# A nanobody against the DNA-binding protein YwzG

Target, YwzG: MTEPADNLDLLQGTLDVLILKTLSWGPRHGYAVARWIHDVSGDVLRVEEGALYPALHRLERRGWIESEWGLSENNRRAKYYQLTSLGRQQLGTKTTVWAQYAAAVSRVLAVGAET

Starting nanobody: DVQLVESGGGLVQPGGSLRLSCAASGFTFSDYAMGWFRQAPGKEREFIGSITIGRGFTFYAVSEKGRFTISRDNSKNTLYLQMNSLRPEDTAVYYCAAGNVRSTTDDIDYWGQGTLVTVSS

Computed backbone of the complex, before any changes:
Amino acid sequence: MTEPADNLDLLQGTLDVLILKTLSWGPRHGYAVARWIHDVSGDVLRVEEGALYPALHRLERRGWIESEWGLSENNRRAKYYQLTSLGRQQLGTKTTVWAQYAAAVSRVLAVGAET
Amino acid sequence: DVQLVESGGGLVQPGGSLRLSCAASGFTFSDYAMGWFRQAPGKEREFIGSITIGRGFTFYAVSEKGRFTISRDNSKNTLYLQMNSLRPEDTAVYYCAAGNVRSTTDDIDYWGQGTLVTVSS
Repeated sequence: MTEPADNLDLLQGTLDVLILKTLSWGPRHGYAVARWIHDVSGDVLRVEEGALYPALHRLERRGWIESEWGLSENNRRAKYYQLTSLGRQQLGTKTTVWAQYAAAVSRVLAVGAET
Repeated sequence: DVQLVESGGGLVQPGGSLRLSCAASGFTFSDYAMGWFRQAPGKEREFIGSITIGRGFTFYAVSEKGRFTISRDNSKNTLYLQMNSLRPEDTAVYYCAAGNVRSTTDDIDYWGQGTLVTVSS
């Protein structure tokens, strides 16, 4: 058990909502989820396999996403993920919480900026 | 005998529609992930999309831009590709493919022989 849970919780919470957001646009295999997040973030958010697949497993265990086998552009079979109704509900909740959190942090950090 | 047989190809005018079928036999259809690929003359084989086992999630290559729909009917062991708003650049041989989800490798196990689609005025 590591004590940097607050940093990992923020990172994991951030990754979780990004995965849910990605899948709100339709089913994707894991590599495609990571690529979408990287591209949309302007190449800032690099999601490595070591973080991505444990997050996908966690979200599936919670019932927020589900997976099935399909074929991919790499001429191979691949596991595809899709939001469940619970997952879509969680995306809405987490998006609202993030907006509130980001605004609050920004206000704190802006104190004294012009003076 | 394991077979994937595509049908429904032919000549169609730009803007037209075509429905391809892929009849599968010789294996348990519900154990195989299925998808569509195409190959235009002088080009590499291109992924079109896939439908998953179970609930049948569909995933499409970005290039199709919502013109194609994949479906399957497990009772008929048939995979379908509905193509709308066809363009000359859609001219290609269309292949269905199947991958056994119980296999120890991720390789695609079976390919059909293909059906030619020609989009021309």

The site centres on the target's strands, from Glu66 to Gln82, and a neighbouring loop carrying Pro27 and Arg28. The nanobody's CDR2 loop covers the acidic target residues Glu66 and Glu68, while CDR3 meets the basic target residues Arg76 and Arg77. Numbering is sequential along each chain and follows no antibody scheme.

All structures and binding outcomes here are computed, not measured. Each round changes the best nanobody so far, called the parent, and is compared with it.

## Loop contacts with target Glu68 and Arg77

Round 1. Would dropping p.Gly54Lys from the panel mean missing a better binder?

Prediction: No, it binds about the same, and the parent stays. Glycine and lysine alike only graze target Glu68 from this CDR2 position, so the added charge finds no salt bridge. Binder Ile53 and Gly56 lose backbone hydrogen bonds to the target at no evident net cost.

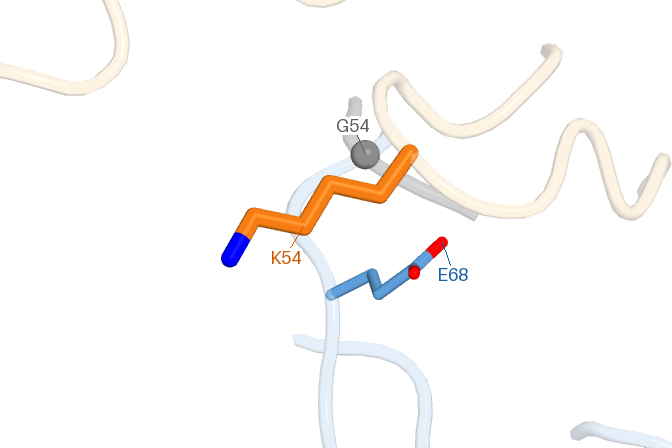
The p.Gly54Lys change beside target Glu68, with the old side chain in gray, the new one in orange and the target in blue. These views use one predicted model apiece and draw its polar contacts as dashes; the description keeps to bonds found in a majority of the models.

Round 2. Up, down or flat: where does p.Asn100Trp take binding?

Prediction: Down. In the parent's CDR3, Asn100 has a backbone hydrogen bond with target Arg77. The variant cannot be placed reliably on the target, so it is only an inference that the bulky ring disturbs the loop.

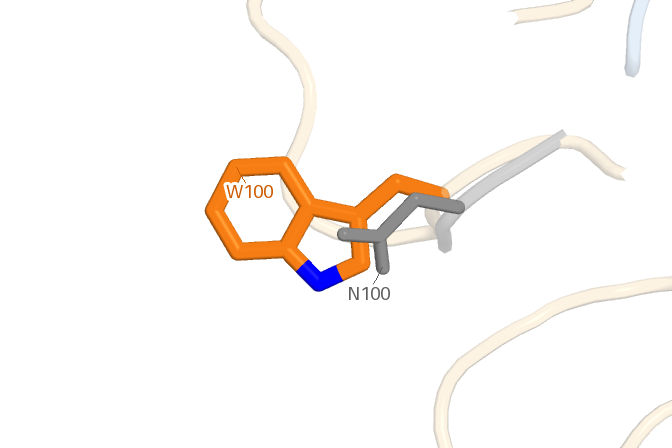
The p.Asn100Trp change, with no target residue near enough to be drawn.

Round 3. Should I prioritize p.Thr52Val when choosing binders to make?

Prediction: No, binding falls. Thr52 in CDR2 hydrogen-bonds to target Glu68 and rests against target Trp69 and Tyr80. Valine is similar in size but has no hydroxyl, which suggests that the hydrogen bond matters, although the variant's own contacts are uncertain.

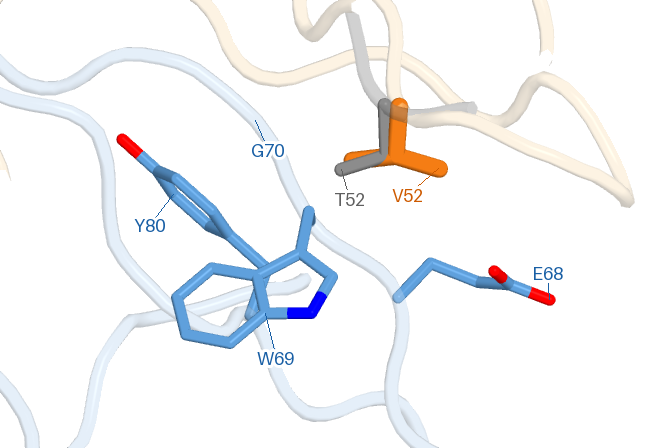
The p.Thr52Val change among target Glu68, Trp69, Gly70 and Tyr80.

Round 4. Would p.Ile51Gln bind less well than the parent?

Prediction: Yes, less well. Ile51 in CDR2 hardly reaches target Trp69 and Gly70, and the variant has no dependable placement, so contacts do not explain the loss. A hydrophobic side chain here may support the nanobody's own fold.

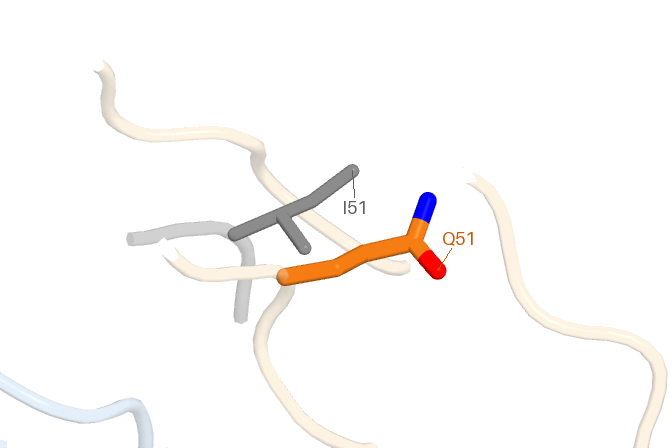
The p.Ile51Gln change, with no target residue within drawing distance.

Round 5. Which binds more strongly, the parent or p.Ile53Gly with p.Phe57Ser?

Prediction: The parent. Its Ile53 pairs backbone to backbone with target Trp69, and its Phe57 lies across target Pro27, Glu66, Ser67, Glu68 and Gln82. The variant yields no convincing complex. Losing the ring is a plausible cause, but the two CDR2 changes are not separated.

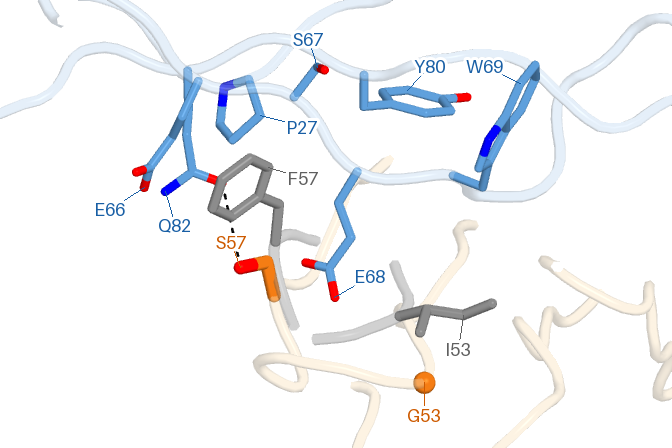
The p.Ile53Gly and p.Phe57Ser changes near target Pro27, Glu68, Trp69 and Gln82.

## Around target Glu66 and Gln82, and along CDR3

Round 6. What do p.Arg55Lys and p.Thr58Leu together do to the strength of the complex?

Prediction: They strengthen it, and this variant becomes the parent. In CDR2, Lys55 keeps arginine's salt bridge to target Glu66 and its backbone hydrogen bond with target Glu68. Leu58, like threonine, only brushes target Pro27. The new contacts are elsewhere: binder Thr52 meets target Gly70, and binder Phe57 meets target Tyr81. The loop may sit more snugly, though neither change can be credited alone.

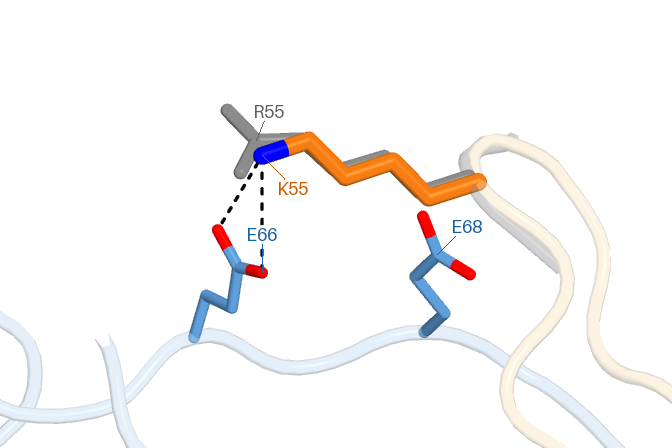
The p.Arg55Lys change beside target Glu66 and Glu68.

Round 7. If I leave out p.Ser103Gly, do I miss a better binder?

Prediction: No, binding is about the same, and the change is not kept. Glycine preserves this CDR3 position's backbone hydrogen bond with target Arg77, so the serine hydroxyl seems dispensable. Binder Phe57 loses touch with target Tyr81 without apparent penalty.

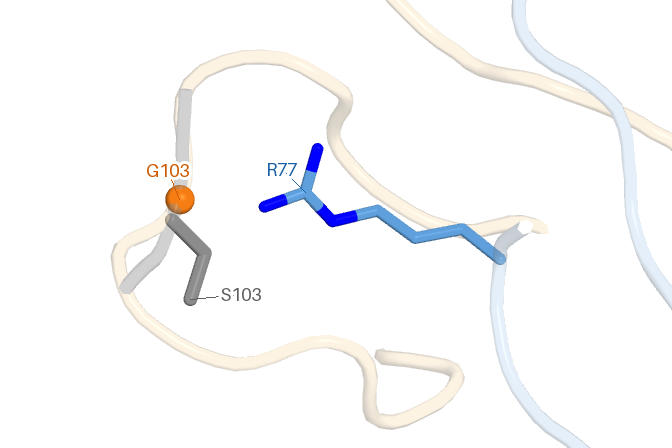
The p.Ser103Gly change beside target Arg77.

Round 8. Is binding up, down or flat with p.Ile53Tyr and p.Phe57Met?

Prediction: Far down. The parent's Ile53 bonds to the backbone of target Trp69, and its Phe57 spans the patch between target Pro27 and Gln82. No trustworthy complex emerges for the variant. Extra bulk at 53, a flexible chain replacing the flat ring at 57, or both could be responsible.

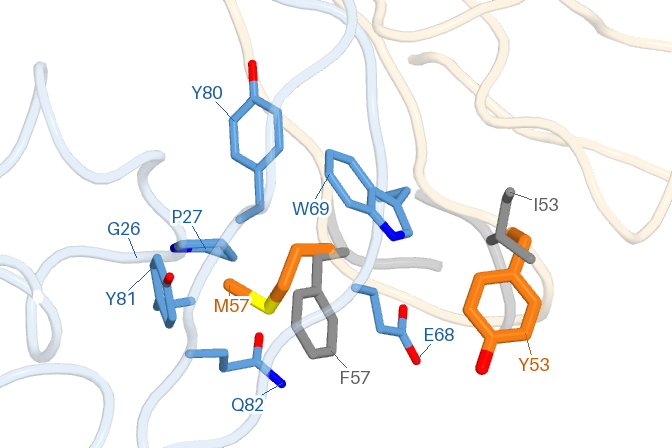
The p.Ile53Tyr and p.Phe57Met changes laid onto the parent's pose, near target Pro27, Trp69, Tyr80 and Gln82.

Round 9. Does p.Phe57Trp deserve priority?

Prediction: Yes, binding rises, and this is the new parent. Tryptophan retains phenylalanine's contacts with target Pro27, Glu66 to Glu68 and Tyr80 to Gln82, and adds a hydrogen bond to target Gln82. A broad ring with an NH donor probably suits this partly polar surface. Nearby, binder Phe59 gains contact with target Ala32. The gain comes despite binder Thr52 leaving target Gly70, binder Gly56 losing its bond with target Glu68, and binder Lys55 keeping only its salt bridge at target Glu66.

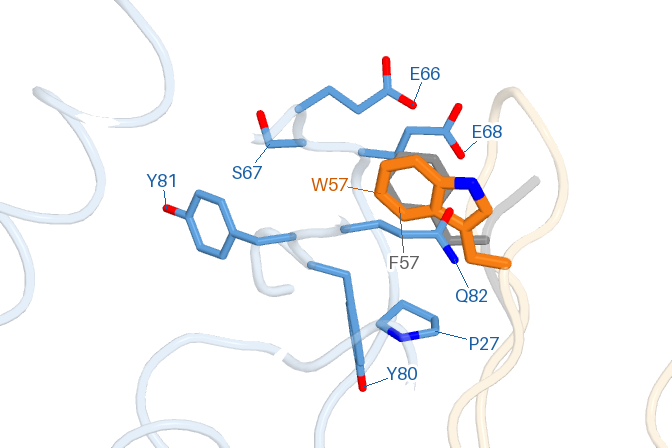
The p.Phe57Trp change against target Pro27, Glu66 to Glu68 and Tyr80 to Gln82.

## Target Leu71 and the patches on either side

Round 10. Would a variant with p.Ala33Val and p.Thr105Tyr bind less well than the parent?

Prediction: Yes, much less well. In CDR1, Val33 touches target Trp69, Gly70 and Leu71 just as alanine does. In CDR3, Tyr105 loses threonine's backbone hydrogen bond with target Arg77 and scarcely reaches that residue. The lost bond may matter, but crowding by valine cannot be excluded.

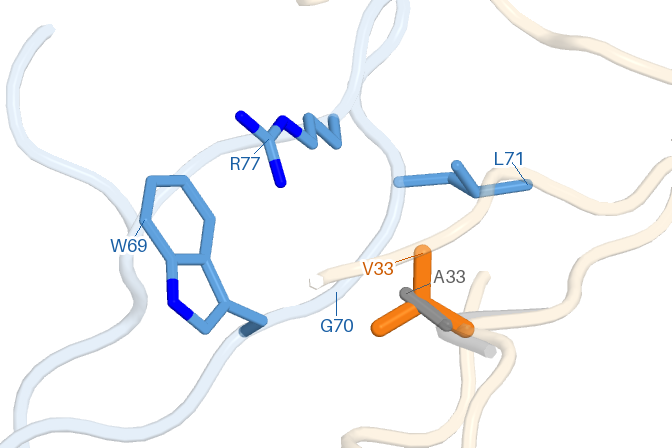
The p.Ala33Val change near target Trp69, Gly70, Leu71 and Arg77.

Round 11. How does p.Trp57His with p.Ser103Trp rank against the parent?

Prediction: The parent binds far more strongly. Its Trp57 covers the patch around target Gln82, and its Ser103 has a backbone bond with target Arg77. Where the variant sits is unclear. Histidine may cover too little surface, or tryptophan may crowd CDR3.

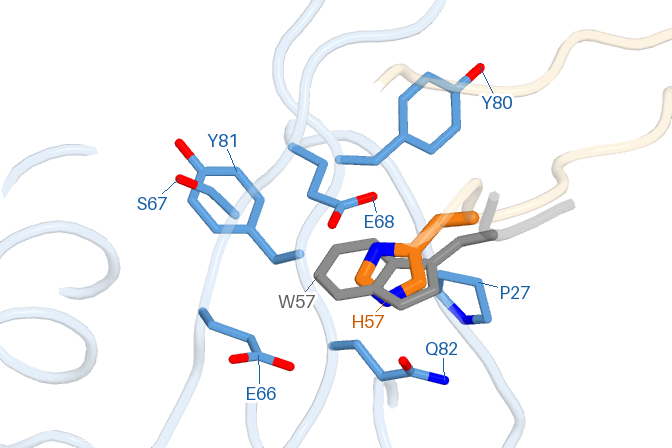
The p.Trp57His change laid onto the parent's pose, near target Pro27, Glu68, Tyr80 and Gln82.

Round 12. What happens to the complex with p.Gly35Tyr and p.Lys55Tyr?

Prediction: It weakens greatly, leaving no reliable arrangement. The parent's Gly35, in CDR1, lies just within reach of target Leu71, and its Lys55 pairs with target Glu66. Tyrosine cannot make that salt bridge and may not fit in glycine's place, so either change could do the damage.

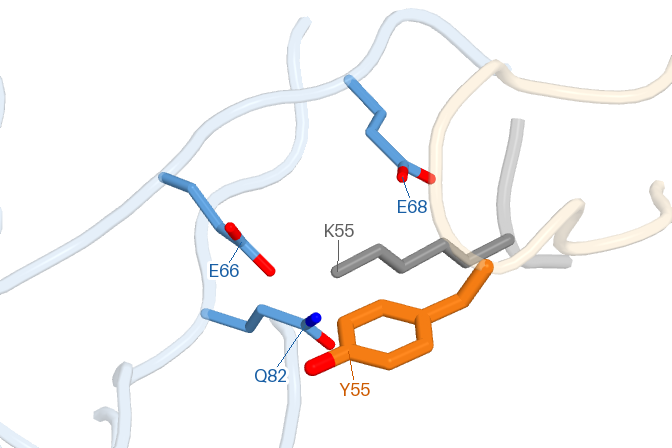
The p.Lys55Tyr change near target Glu66, Glu68 and Gln82.

Round 13. Would I overlook a better binder by skipping p.Ser50Tyr with p.Asn100Tyr?

Prediction: No, binding declines sharply. Ser50 in CDR2 sits against target Leu71 and hydrogen-bonds to its backbone, while binder Asn100 bonds with target Arg77. The variant's contacts are unresolved. Large rings may fit poorly at either position, which for 100 would agree with round 2.

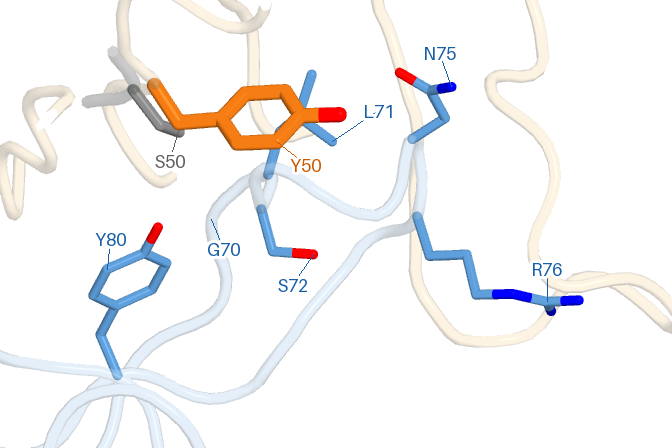
The p.Ser50Tyr change laid onto the parent's pose, near target Gly70, Leu71, Ser72 and Asn75.

Round 14. Does p.Trp57Gln send binding up or down, or leave it flat?

Prediction: Down, by a lot. Tryptophan offers both broad packing and a hydrogen bond to target Gln82. Glutamine can also donate hydrogen bonds, yet gives no credible fit. This single change suggests that the aromatic surface is central at 57.

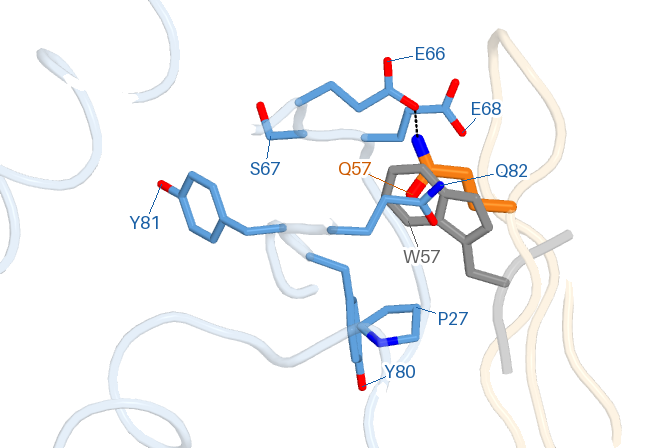
The p.Trp57Gln change among target Pro27, Glu66, Glu68, Tyr80 and Gln82.

Round 15. Should p.Ala33Gln with p.Met34Tyr go high on my list?

Prediction: No, binding falls steeply. In the parent's CDR1, Ala33 nestles against target Trp69, Gly70 and Leu71, while Met34 has only marginal contact with target Leu71. The variant cannot be positioned with confidence. Glutamine may be too large, as valine may be in round 10, or tyrosine may disturb the nanobody's core.

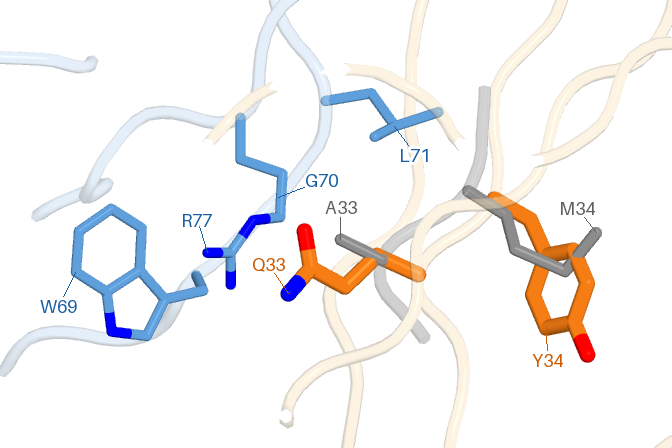
The p.Ala33Gln and p.Met34Tyr changes near target Trp69, Gly70, Leu71 and Arg77.

## Beside target Arg77 and Trp69

Round 16. Is p.Arg102Asn a weaker binder than the parent?

Prediction: No, it binds about as well, and the parent stays. Both side chains merely skim target Arg77 from CDR3. Removing a positive charge near that arginine brings no clear benefit, perhaps because the position is peripheral.

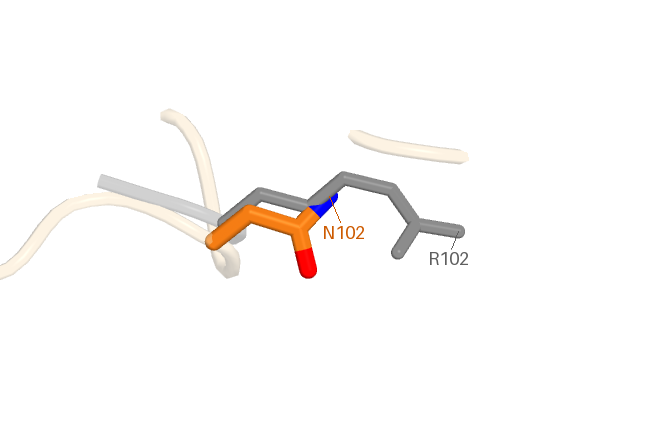
The p.Arg102Asn change, with no target residue close enough to show.

Round 17. Which holds the target more tightly, p.Asp106Thr or the parent?

Prediction: The parent does. Asp106 in CDR3 leans on target Arg76 and makes both a backbone pairing and a salt bridge with target Arg77. Threonine keeps the pairing and adds a hydrogen bond to target Arg76, but this apparently fails to replace the lost charge attraction.

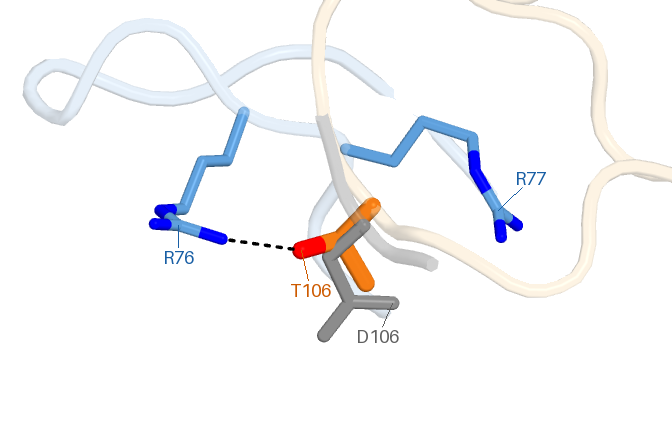
The p.Asp106Thr change beside target Arg76 and Arg77.

Round 18. What does p.Ile53Ala do to the strength of the complex?

Prediction: It strengthens it, and the change is kept. Isoleucine's backbone hydrogen bond with target Trp69 gives way to faint contact with target Glu68 and Trp69, and binder Thr52 no longer rests on target Tyr80. These losses do not explain the gain. A smaller side chain might let CDR2 settle with less strain.

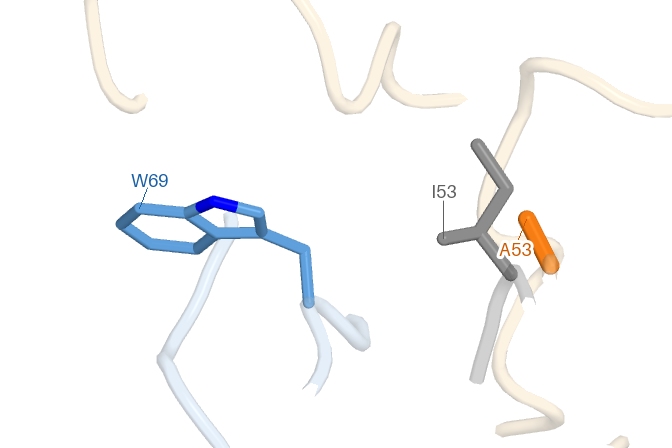
The p.Ile53Ala change beside target Trp69.

## The whole interface

The best design carries p.Ile53Ala, p.Arg55Lys, p.Phe57Trp and p.Thr58Leu, all in CDR2. It is predicted to bind far better than the starting nanobody, with moderate confidence in the modelled interface.

Final nanobody: DVQLVESGGGLVQPGGSLRLSCAASGFTFSDYAMGWFRQAPGKEREFIGSITAGKGWLFYAVSEKGRFTISRDNSKNTLYLQMNSLRPEDTAVYYCAAGNVRSTTDDIDYWGQGTLVTVSS

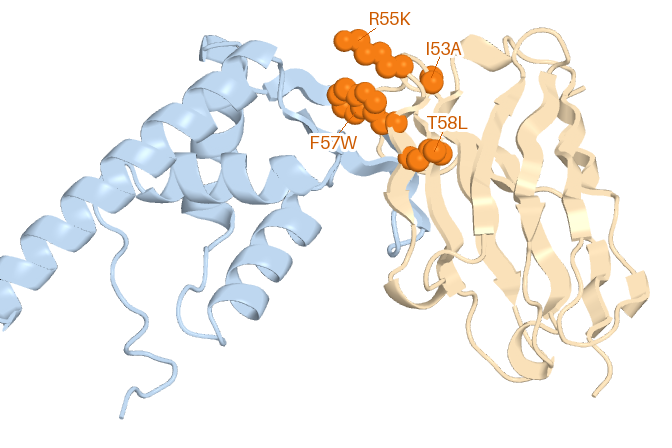
The whole final complex, with the target in pale blue, the binder in pale orange and the side chains that differ from the start as orange spheres.

What does YwzG want from a binder? In CDR2, the predictions favor a large aromatic side chain at 57, with tryptophan the best of those tried, covering the patch around target Pro27 and hydrogen-bonding to target Gln82. They favor threonine's hydroxyl at 52, facing target Glu68, and alanine over isoleucine at 53. Binder Lys55, which keeps a positive charge opposite target Glu66, is supported together with Leu58.

In CDR3, they favor aspartate at 106 opposite target Arg77, within a loop that holds that arginine through backbone hydrogen bonds. The substitutions tried singly at binder positions 54, 102 and 103 make little predicted difference.

The predictions argue against glutamine at binder position 51 or 57, tryptophan at 100, and removing the hydroxyl at 52 or the charge at 106. Less firmly, because the evidence comes from paired changes, they favor keeping binder positions 33, 35 and 50 small near target Leu71 and avoiding bulky rings at 103 and 105.